Scientist: The target is UPF0251 protein H5T46_00065, from Archaea.

Target sequence: MPRRARRRIGCHPKCLMFKPRGIPGRELEHVVLKLQEIEAMRLVDLEGLTQEEAAEKMGVSRKTLWMDLKSGRRKVVDALVNGKAILIEGIDAP

Starting binder: SKKALKAFVKKAKKDFKAMKKFLKANANNPKLPTIAFLIATIETSDKLEEFFDEADENDEELQELLEEALDQVIKEQDELTAIAREILKKNAQ

Modelled complex:
């Protein structure tokens, strides 16, 4: 099995896909959320940590956390505004 | 360039202050202001990342200025996030 990223990830998503109701997933554009993007948003946006505190918990630099947070926020906003499905990293075969 | 980075930091500070005022002014109806806050922080971060990507890694003064800019942007974004979270908590109750 491939090694996991060096980031520490504390979340365990219960669902691997979120999508608009009433449209089959195959007919939707997708955004793929990485686990580190979900974790960054969880720590900062859900838990209320500063980015430095979140970076410490994930075992990454402030810049890495800052980039993961931005990337995750963009994908969620994109999916909500543009009606895209959200896929969680690891549900598709390589 | 160093001049362009310093101008970006100055503009980002002004945009941060304007966004803080915007959030507070709309505390009783925060839905659209919260989306605007997210989009603005994403755009500011994208522009700073472009400076990192274009910078000569061997230009130590520029690299130091980039790190200072990152510190400032992170602090401002954390302040905005805290304000938005407080406003949303009050409106959820």
């Amino acid at each position: 099995m491939p090694r996991r990223a060096r980031r520490r990830i504390g979340c365990h998503p219960k669902c691997l896909m979120f999508k608009p109701r009433g449209i089959p997933g195959r007919e939707l554009e997708h955004v793929v959320l990485k686990l580190q993007e979900i974790e960054a948003m969880r720590l900062v946006d859900l838990e209320g940590l500063t980015q430095e505190e979140a970076a410490e918990k994930m075992g990454v630099s402030r810049k890495t956390l800052w980039m993961d947070l931005k990337s995750g926020r963009r994908k969620v906003v994109d999916a909500l505004v543009n009606g895209k499905a959200i896929l969680i990293e690891g549900i598709d075969a390589p | 360039s160093k001049k362009a980075l310093k101008a970006f930091v100055k503009k980002a500070k002004k945009d941060f202050k304007a966004m803080k005022k915007f959030l507070k002014a709309n505390a009783n109806n925060p839905k659209l202001p919260t989306i605007a806050f997210l989009i603005a922080t994403i755009e500011t971060s994208d522009k700073l990342e472009e400076f990192f990507d274009e910078a000569d890694e061997n230009d130590e003064e520029l690299q130091e200025l980039l790190e200072e800019a990152l510190d400032q942007v992170i602090k401002e974004q954390d302040e905005l996030t805290a304000i938005a979270r407080e406003i949303l908590k009050k409106n959820a109750q």

Colleague: All structures and binding effects here are computed estimates, untested by experiment.

Scientist: Does the binder with p.Lys11Gln, p.Ile42Val and p.Ile74Met retain less predicted affinity than the starting design?

Colleague: No, it holds more and becomes the best design so far. In helix 3, Met74 keeps isoleucine's contacts with target Gln51 and Trp66, reaches Arg62, and adds a backbone hydrogen bond to Gln51. In helix 2, the smaller Val42 still lies against target Arg73 and Arg74, while position 11 in helix 1 stays off the interface. The substitutions arrive together, so none can take the credit.

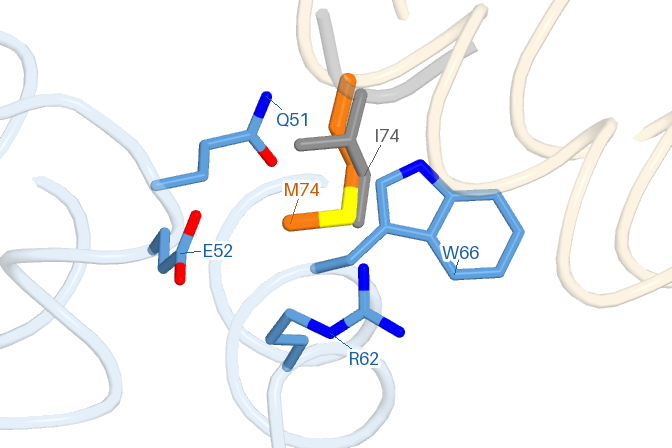
Binder p.Ile74Met beside target Gln51, Arg62 and Trp66, with the old side chain gray, the new one orange and target residues blue. Each close-up shows one of several predicted models, with close polar atoms joined by dashes; only those that persist from model to model count as bonds in the text.

Scientist: Would adding p.Val9Gln improve our hit in the model?

Colleague: Yes, an improvement, and it carries forward. Neither residue at this helix 1 position holds on to the target, so contacts don't explain it. Glutamine favors helices more than valine does, which might steady the binder.

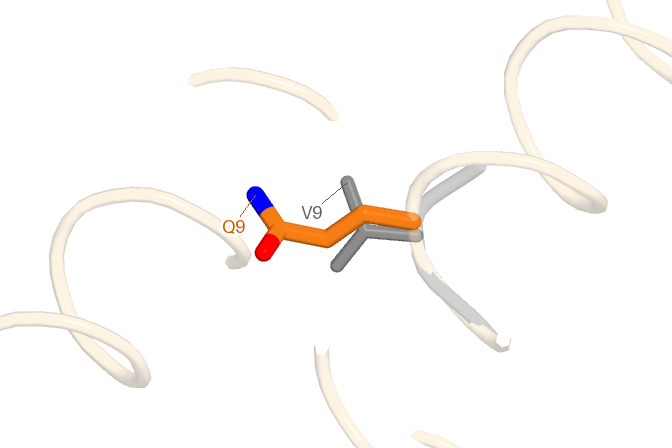
Binder p.Val9Gln, with no target residue near enough to draw.

Scientist: Is p.Ile39Thr with p.Thr41Asp and p.Thr81Val a predicted upgrade?

Colleague: No, a large downgrade, so we leave it. Binder position 39 loses target Val77, and Asp41, like threonine, only grazes target Arg73. Val81 lacks the hydroxyl that hydrogen-bonded to that arginine. Binder Val42 also comes away from target Lys70, Arg73 and Arg74, and new contacts around target Trp66 and Met67 apparently don't compensate.

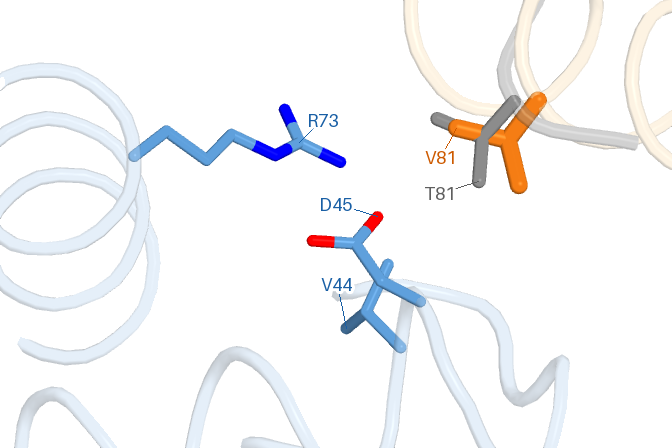
Binder p.Thr81Val near target Val44, Asp45 and Arg73.

Scientist: In the model, do p.Ile39Lys, p.Phe52Ile and p.Leu70Lys tighten or loosen the complex?

Colleague: They loosen it greatly and are dropped. Binder Lys39 still meets target Val77, and position 52 shifts from target Lys63 to Trp66. Binder Leu70 rested against both Lys63 and Trp66; its replacement holds neither, and binder Met74 loses Trp66 too. A positive charge plausibly sits poorly beside target Arg62 and Lys63.

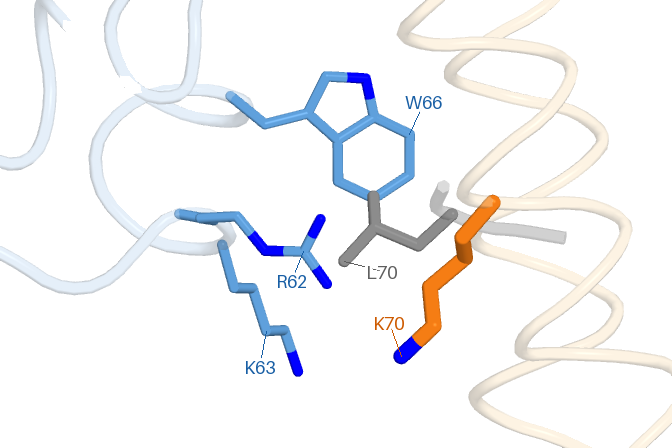
Binder p.Leu70Lys near target Arg62, Lys63 and Trp66.

Scientist: Are p.Val42Leu, p.Leu48Val and p.Asp78Ser likely to strengthen binding?

Colleague: No, they probably weaken it severely, and the model cannot place this binder reliably. In the design we keep, Val42 nestles against target Lys70, Arg73 and Arg74, and Leu48 against Trp66. Binder Asp78 touches target Thr50 and hydrogen-bonds to Gln51's backbone and side chain. Serine may be too short for that, but the causes can't be separated.

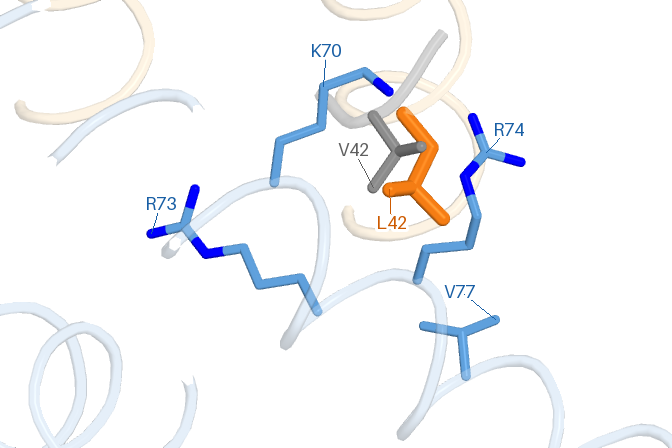
Binder p.Val42Leu near target Lys70, Arg73, Arg74 and Val77.

Scientist: Does the variant with p.Ile35Phe, p.Phe37Leu and p.Asp71Ser retain less predicted affinity?

Colleague: Yes, far less, so it is set aside. Binder Phe35 newly reaches target Leu80 and Val81, while position 37 loses a faint touch on target Arg73. At binder position 71, a salt bridge to target Arg62 becomes a hydrogen bond. Losing that charge pairing may outweigh the added hydrophobic contact.

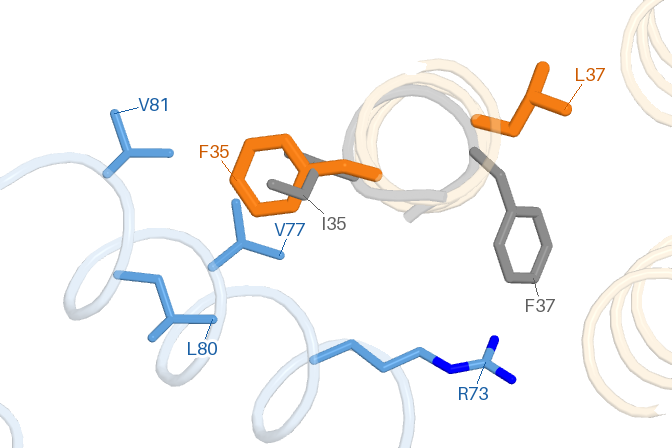
Binder p.Ile35Phe and p.Phe37Leu near target Arg73, Val77, Leu80 and Val81.

Scientist: Would switching to p.Thr41Ser, p.Val42Ile and p.Asn58Asp improve the modelled hit?

Colleague: No, it's a lateral change, and we don't adopt it. Binder Ser41 skims target Arg73 as threonine does, and Ile42 meets the same target residues as valine. Binder position 58 is in a loop outside the interface. Either beta-branched residue seems to suit position 42.

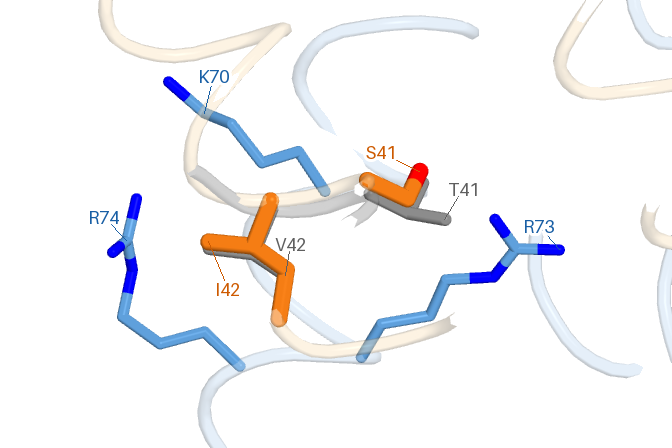
Binder p.Val42Ile and p.Thr41Ser near target Lys70, Arg73 and Arg74.

Scientist: Is p.Phe16Ala with p.Lys31Phe and p.Ile39Thr a predicted upgrade?

Colleague: Yes, it's an upgrade, and all three join the best design so far. Binder positions 16 and 31, in helices 1 and 2, have no lasting hold on the target before or after, and Thr39 keeps only a trace of isoleucine's contact with target Val77. The contacts don't explain the gain, but Thr39, also present in round three, is evidently tolerable in this company.

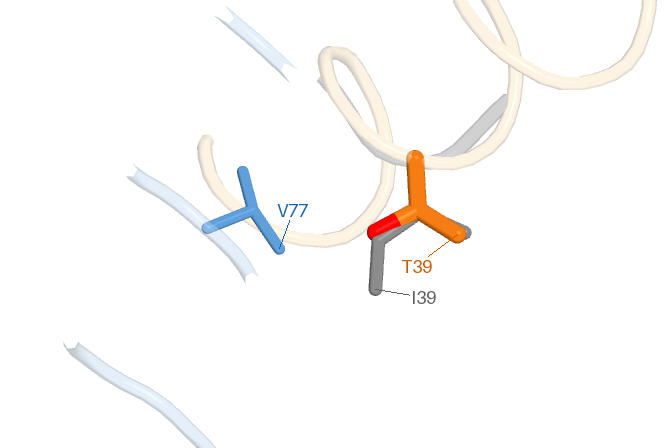
Binder p.Ile39Thr beside target Val77.

Scientist: Do p.Leu38Arg, p.Phe52Trp and p.Asp78Glu tighten or loosen the modelled complex?

Colleague: They loosen it drastically, leaving no trustworthy bound arrangement, and are discarded. Binder Leu38 lay against target Arg73 and Val77, where another arginine could be repelled. Tryptophan adds bulk where Phe52 met target Lys63. Glutamate keeps Asp78's charge, but its extra length could misalign the hydrogen bonds to target Gln51.

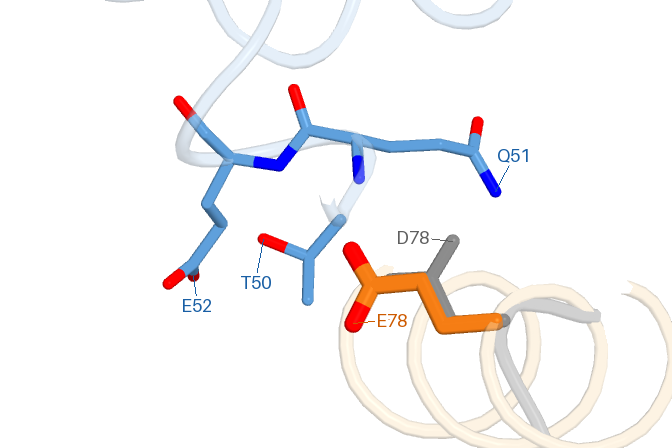
Binder p.Asp78Glu, laid onto the earlier design's pose, near target Thr50, Gln51 and Glu52.

Scientist: Is p.Thr41Asp alone likely to strengthen binding?

Colleague: No, it probably weakens it, so Thr41 stays. That is despite a new salt bridge to target Arg73, which threonine only brushed. Aspartate is costly to strip of water and is a poor helix former, and the bridge may not repay those costs.

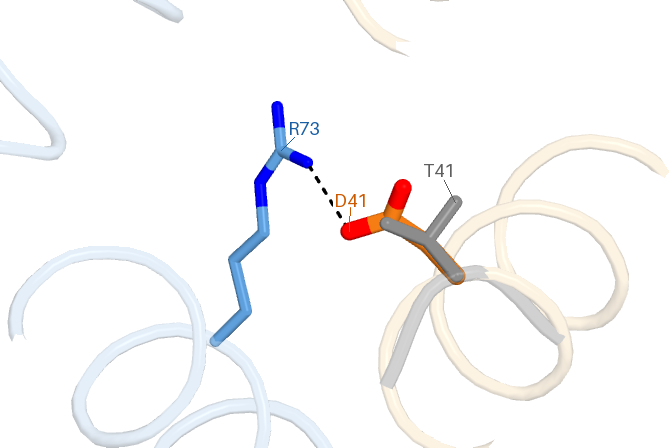
Binder p.Thr41Asp beside target Arg73.

Scientist: Does the p.Ile35Leu variant retain less predicted affinity?

Colleague: No, about the same, and Ile35 remains. Isoleucine lightly touches target Val77, Leu80 and Val81, and leucine just the latter two. Such glancing contacts probably contribute little either way.

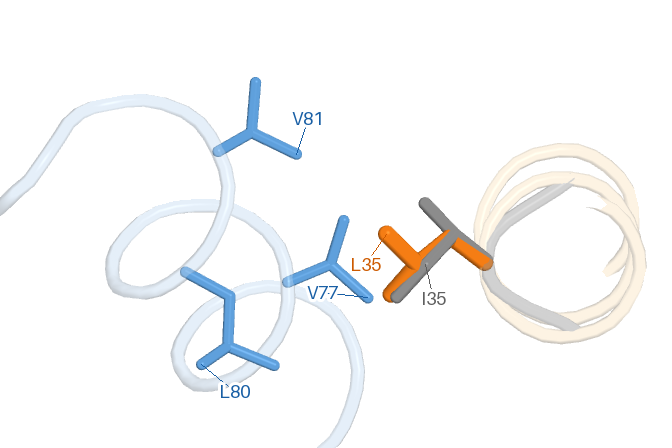
Binder p.Ile35Leu near target Val77, Leu80 and Val81.

Scientist: Would taking p.Asp46Trp improve our hit in the model?

Colleague: No, a setback, so we keep Asp46. From helix 2 it forms salt bridges with target Lys70 and Arg74. Tryptophan leans on Arg74 but offers no charge, and binder Val42 loses Lys70 as well. This basic patch seems to prefer an acid to a large ring.

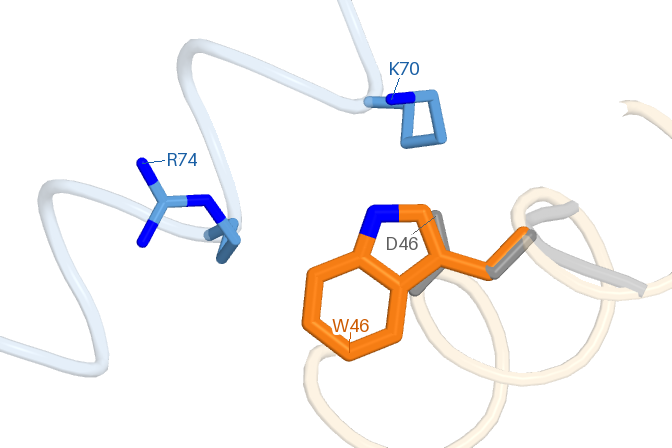
Binder p.Asp46Trp near target Lys70 and Arg74.

Scientist: Is p.Ile35Val with p.Val73Met and p.Arg85Tyr a predicted upgrade?

Colleague: No, a steep downgrade, and it goes no further. Binder Val35 remains marginal. Binder Met73 settles against target Trp66, but neighboring Met74 loses it, perhaps displaced. Binder Arg85 hydrogen-bonded to the backbone of target Asp45 and Leu46 and lay against Gly48, whereas tyrosine only skims that region. Arginine's long reach and hydrogen-bond donors probably suit this helix end better.

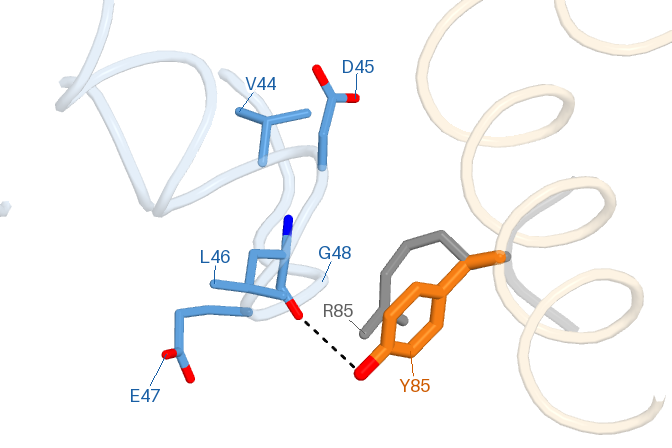
Binder p.Arg85Tyr near target Asp45, Leu46 and Gly48.

Scientist: In the model, do p.Val42Trp, p.Glu49Thr and p.Asp78Gln tighten or loosen the complex?

Colleague: They loosen it sharply, with no dependable docking, and aren't kept. Tryptophan may crowd Val42's place against target Lys70, Arg73 and Arg74. Threonine cannot reproduce Glu49's salt bridge to Lys70, and glutamine changes both length and charge opposite target Gln51. Every Asp78 replacement so far fares badly, though always alongside other substitutions.

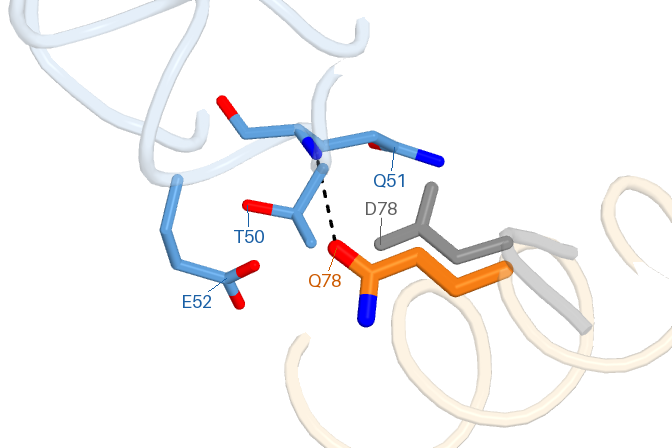
Binder p.Asp78Gln near target Thr50, Gln51 and Glu52.

Scientist: Is the reversion p.Met74Ile likely to strengthen binding?

Colleague: No, it's probably neutral, and Met74 stays. Isoleucine gives up the contact with target Arg62 and the backbone hydrogen bond to Gln51, but still sits against Gln51 and Trp66. That shared packing seems to be what counts, which cautions against crediting methionine for round one.

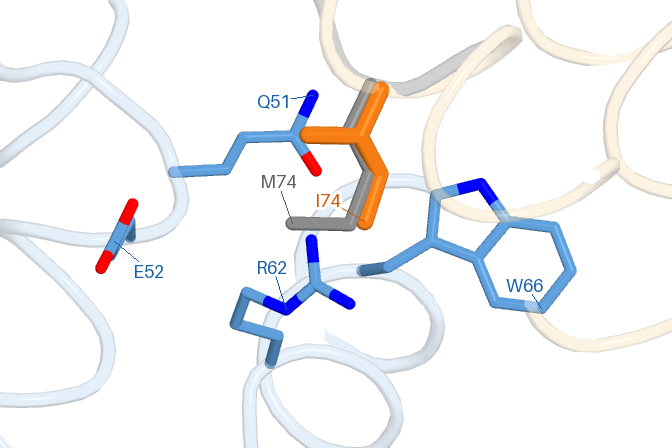
Binder p.Met74Ile near target Gln51, Arg62 and Trp66.

Scientist: Does the variant with p.Leu48Ile, p.Glu49Ile and p.Met74Ser retain less predicted affinity?

Colleague: Yes, much less; its placement is uncertain, and we pass on it. Binder Leu48 and Met74 both contacted target Trp66. Isoleucine changes the shape of one, and serine removes most of the other's nonpolar bulk. Ile49 also removes the charge that paired with target Lys70. Any of these could contribute.

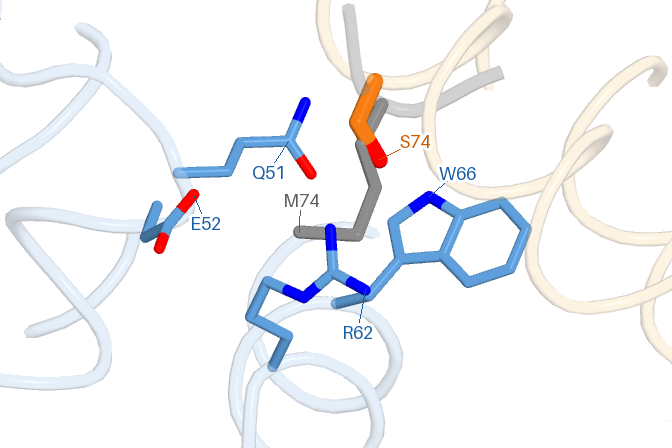
Binder p.Met74Ser near target Gln51, Arg62 and Trp66.

Scientist: Would moving to p.Leu48Tyr improve the modelled hit?

Colleague: No, a major setback, so Leu48 stays. Both side chains rest on target Trp66, so the contacts alone don't explain it. Tyrosine's larger, rigid ring may fit badly, or its hydroxyl may be buried without a partner.

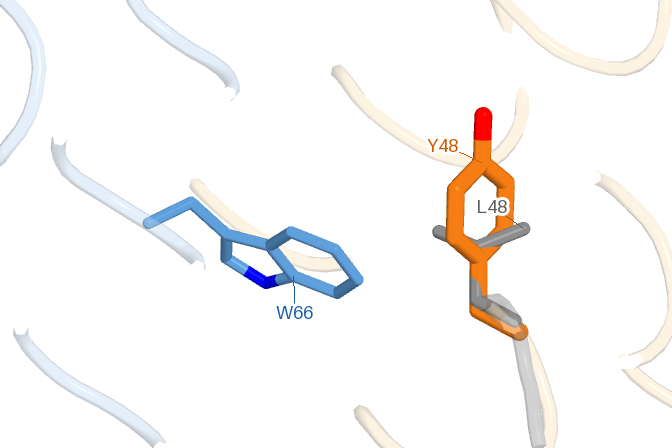
Binder p.Leu48Tyr beside target Trp66.

Scientist: Is p.Asp46Ser with p.Leu70Ala and p.Arg85Gln a predicted upgrade?

Colleague: No, a big downgrade, and it isn't adopted. Binder Ser46 loses the salt bridges to target Lys70 and Arg74, and Ala70 falls short of target Lys63 and Trp66. Binder Gln85 still hydrogen-bonds to the target backbone, now at Val44 and Asp45. Binder Glu49 gains target Met67 and Phe52 gains Trp66, but apparently that cannot offset the lost charge pairing and packing.

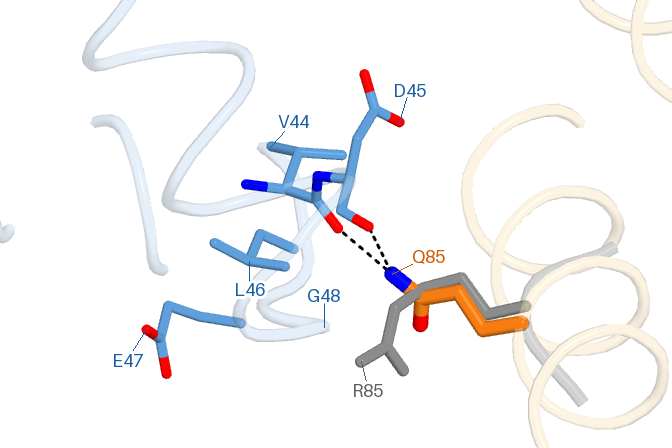
Binder p.Arg85Gln near target Val44, Asp45 and Leu46.

Scientist: Does p.Leu70Phe tighten or loosen the modelled complex?

Colleague: Neither; it is about unchanged, and Leu70 is retained. Phenylalanine keeps the contacts with target Lys63 and Trp66 and adds Arg62, while binder Met74 loses Trp66. Gain and loss may cancel.

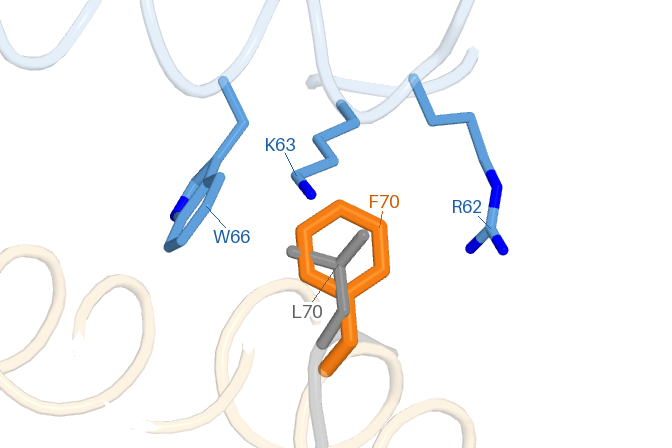
Binder p.Leu70Phe near target Arg62, Lys63 and Trp66.

Scientist: Which design is best overall?

Colleague: The one from round eight, carrying p.Val9Gln, p.Lys11Gln, p.Phe16Ala, p.Lys31Phe, p.Ile39Thr, p.Ile42Val and p.Ile74Met. It is predicted to bind far better than the start, with a confidently modelled interface.

Final binder: SKKALKAFQKQAKKDAKAMKKFLKANANNPFLPTIAFLTATVETSDKLEEFFDEADENDEELQELLEEALDQVMKEQDELTAIAREILKKNAQ

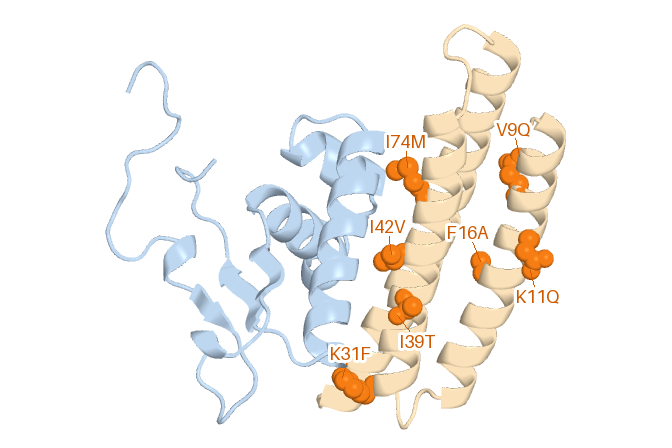
The final complex, with the target pale blue, the binder pale orange and side chains that differ from the start as orange spheres.

Scientist: So what does this target want from a binder?

Colleague: The predictions favor nonpolar side chains from helices 2 and 3 around target Trp66: leucine at binder position 48, leucine or phenylalanine at 70, and methionine or isoleucine at 74. Binder Ser45 hydrogen-bonds to that tryptophan, and Phe52 covers target Lys63. Binder Leu38 and valine or isoleucine at 42 fit against the target stretch from Lys70 to Val77.

Around that core, they favor acids facing the target's basic residues: binder Asp46 and Glu49 at Lys70, Asp46 also at Arg74, and Glu67 and Asp71 at Arg62. Hydrogen bonds complete the interface, from binder Gln77 and Asp78 to target Gln51, Thr81 to target Arg73, and Arg85 to the backbone of target Asp45 and Leu46. Many of these preferences rest on grouped substitutions or modelled contacts alone.

The clearest things to avoid are binder Tyr48, Trp46 and Asp41, each predicted to hurt on its own. Less directly, the predictions argue against replacing binder Asp78, removing the acids, or putting small or charged residues at 70. They favor preserving this interface while exploring positions away from it, since an added contact need not improve predicted binding.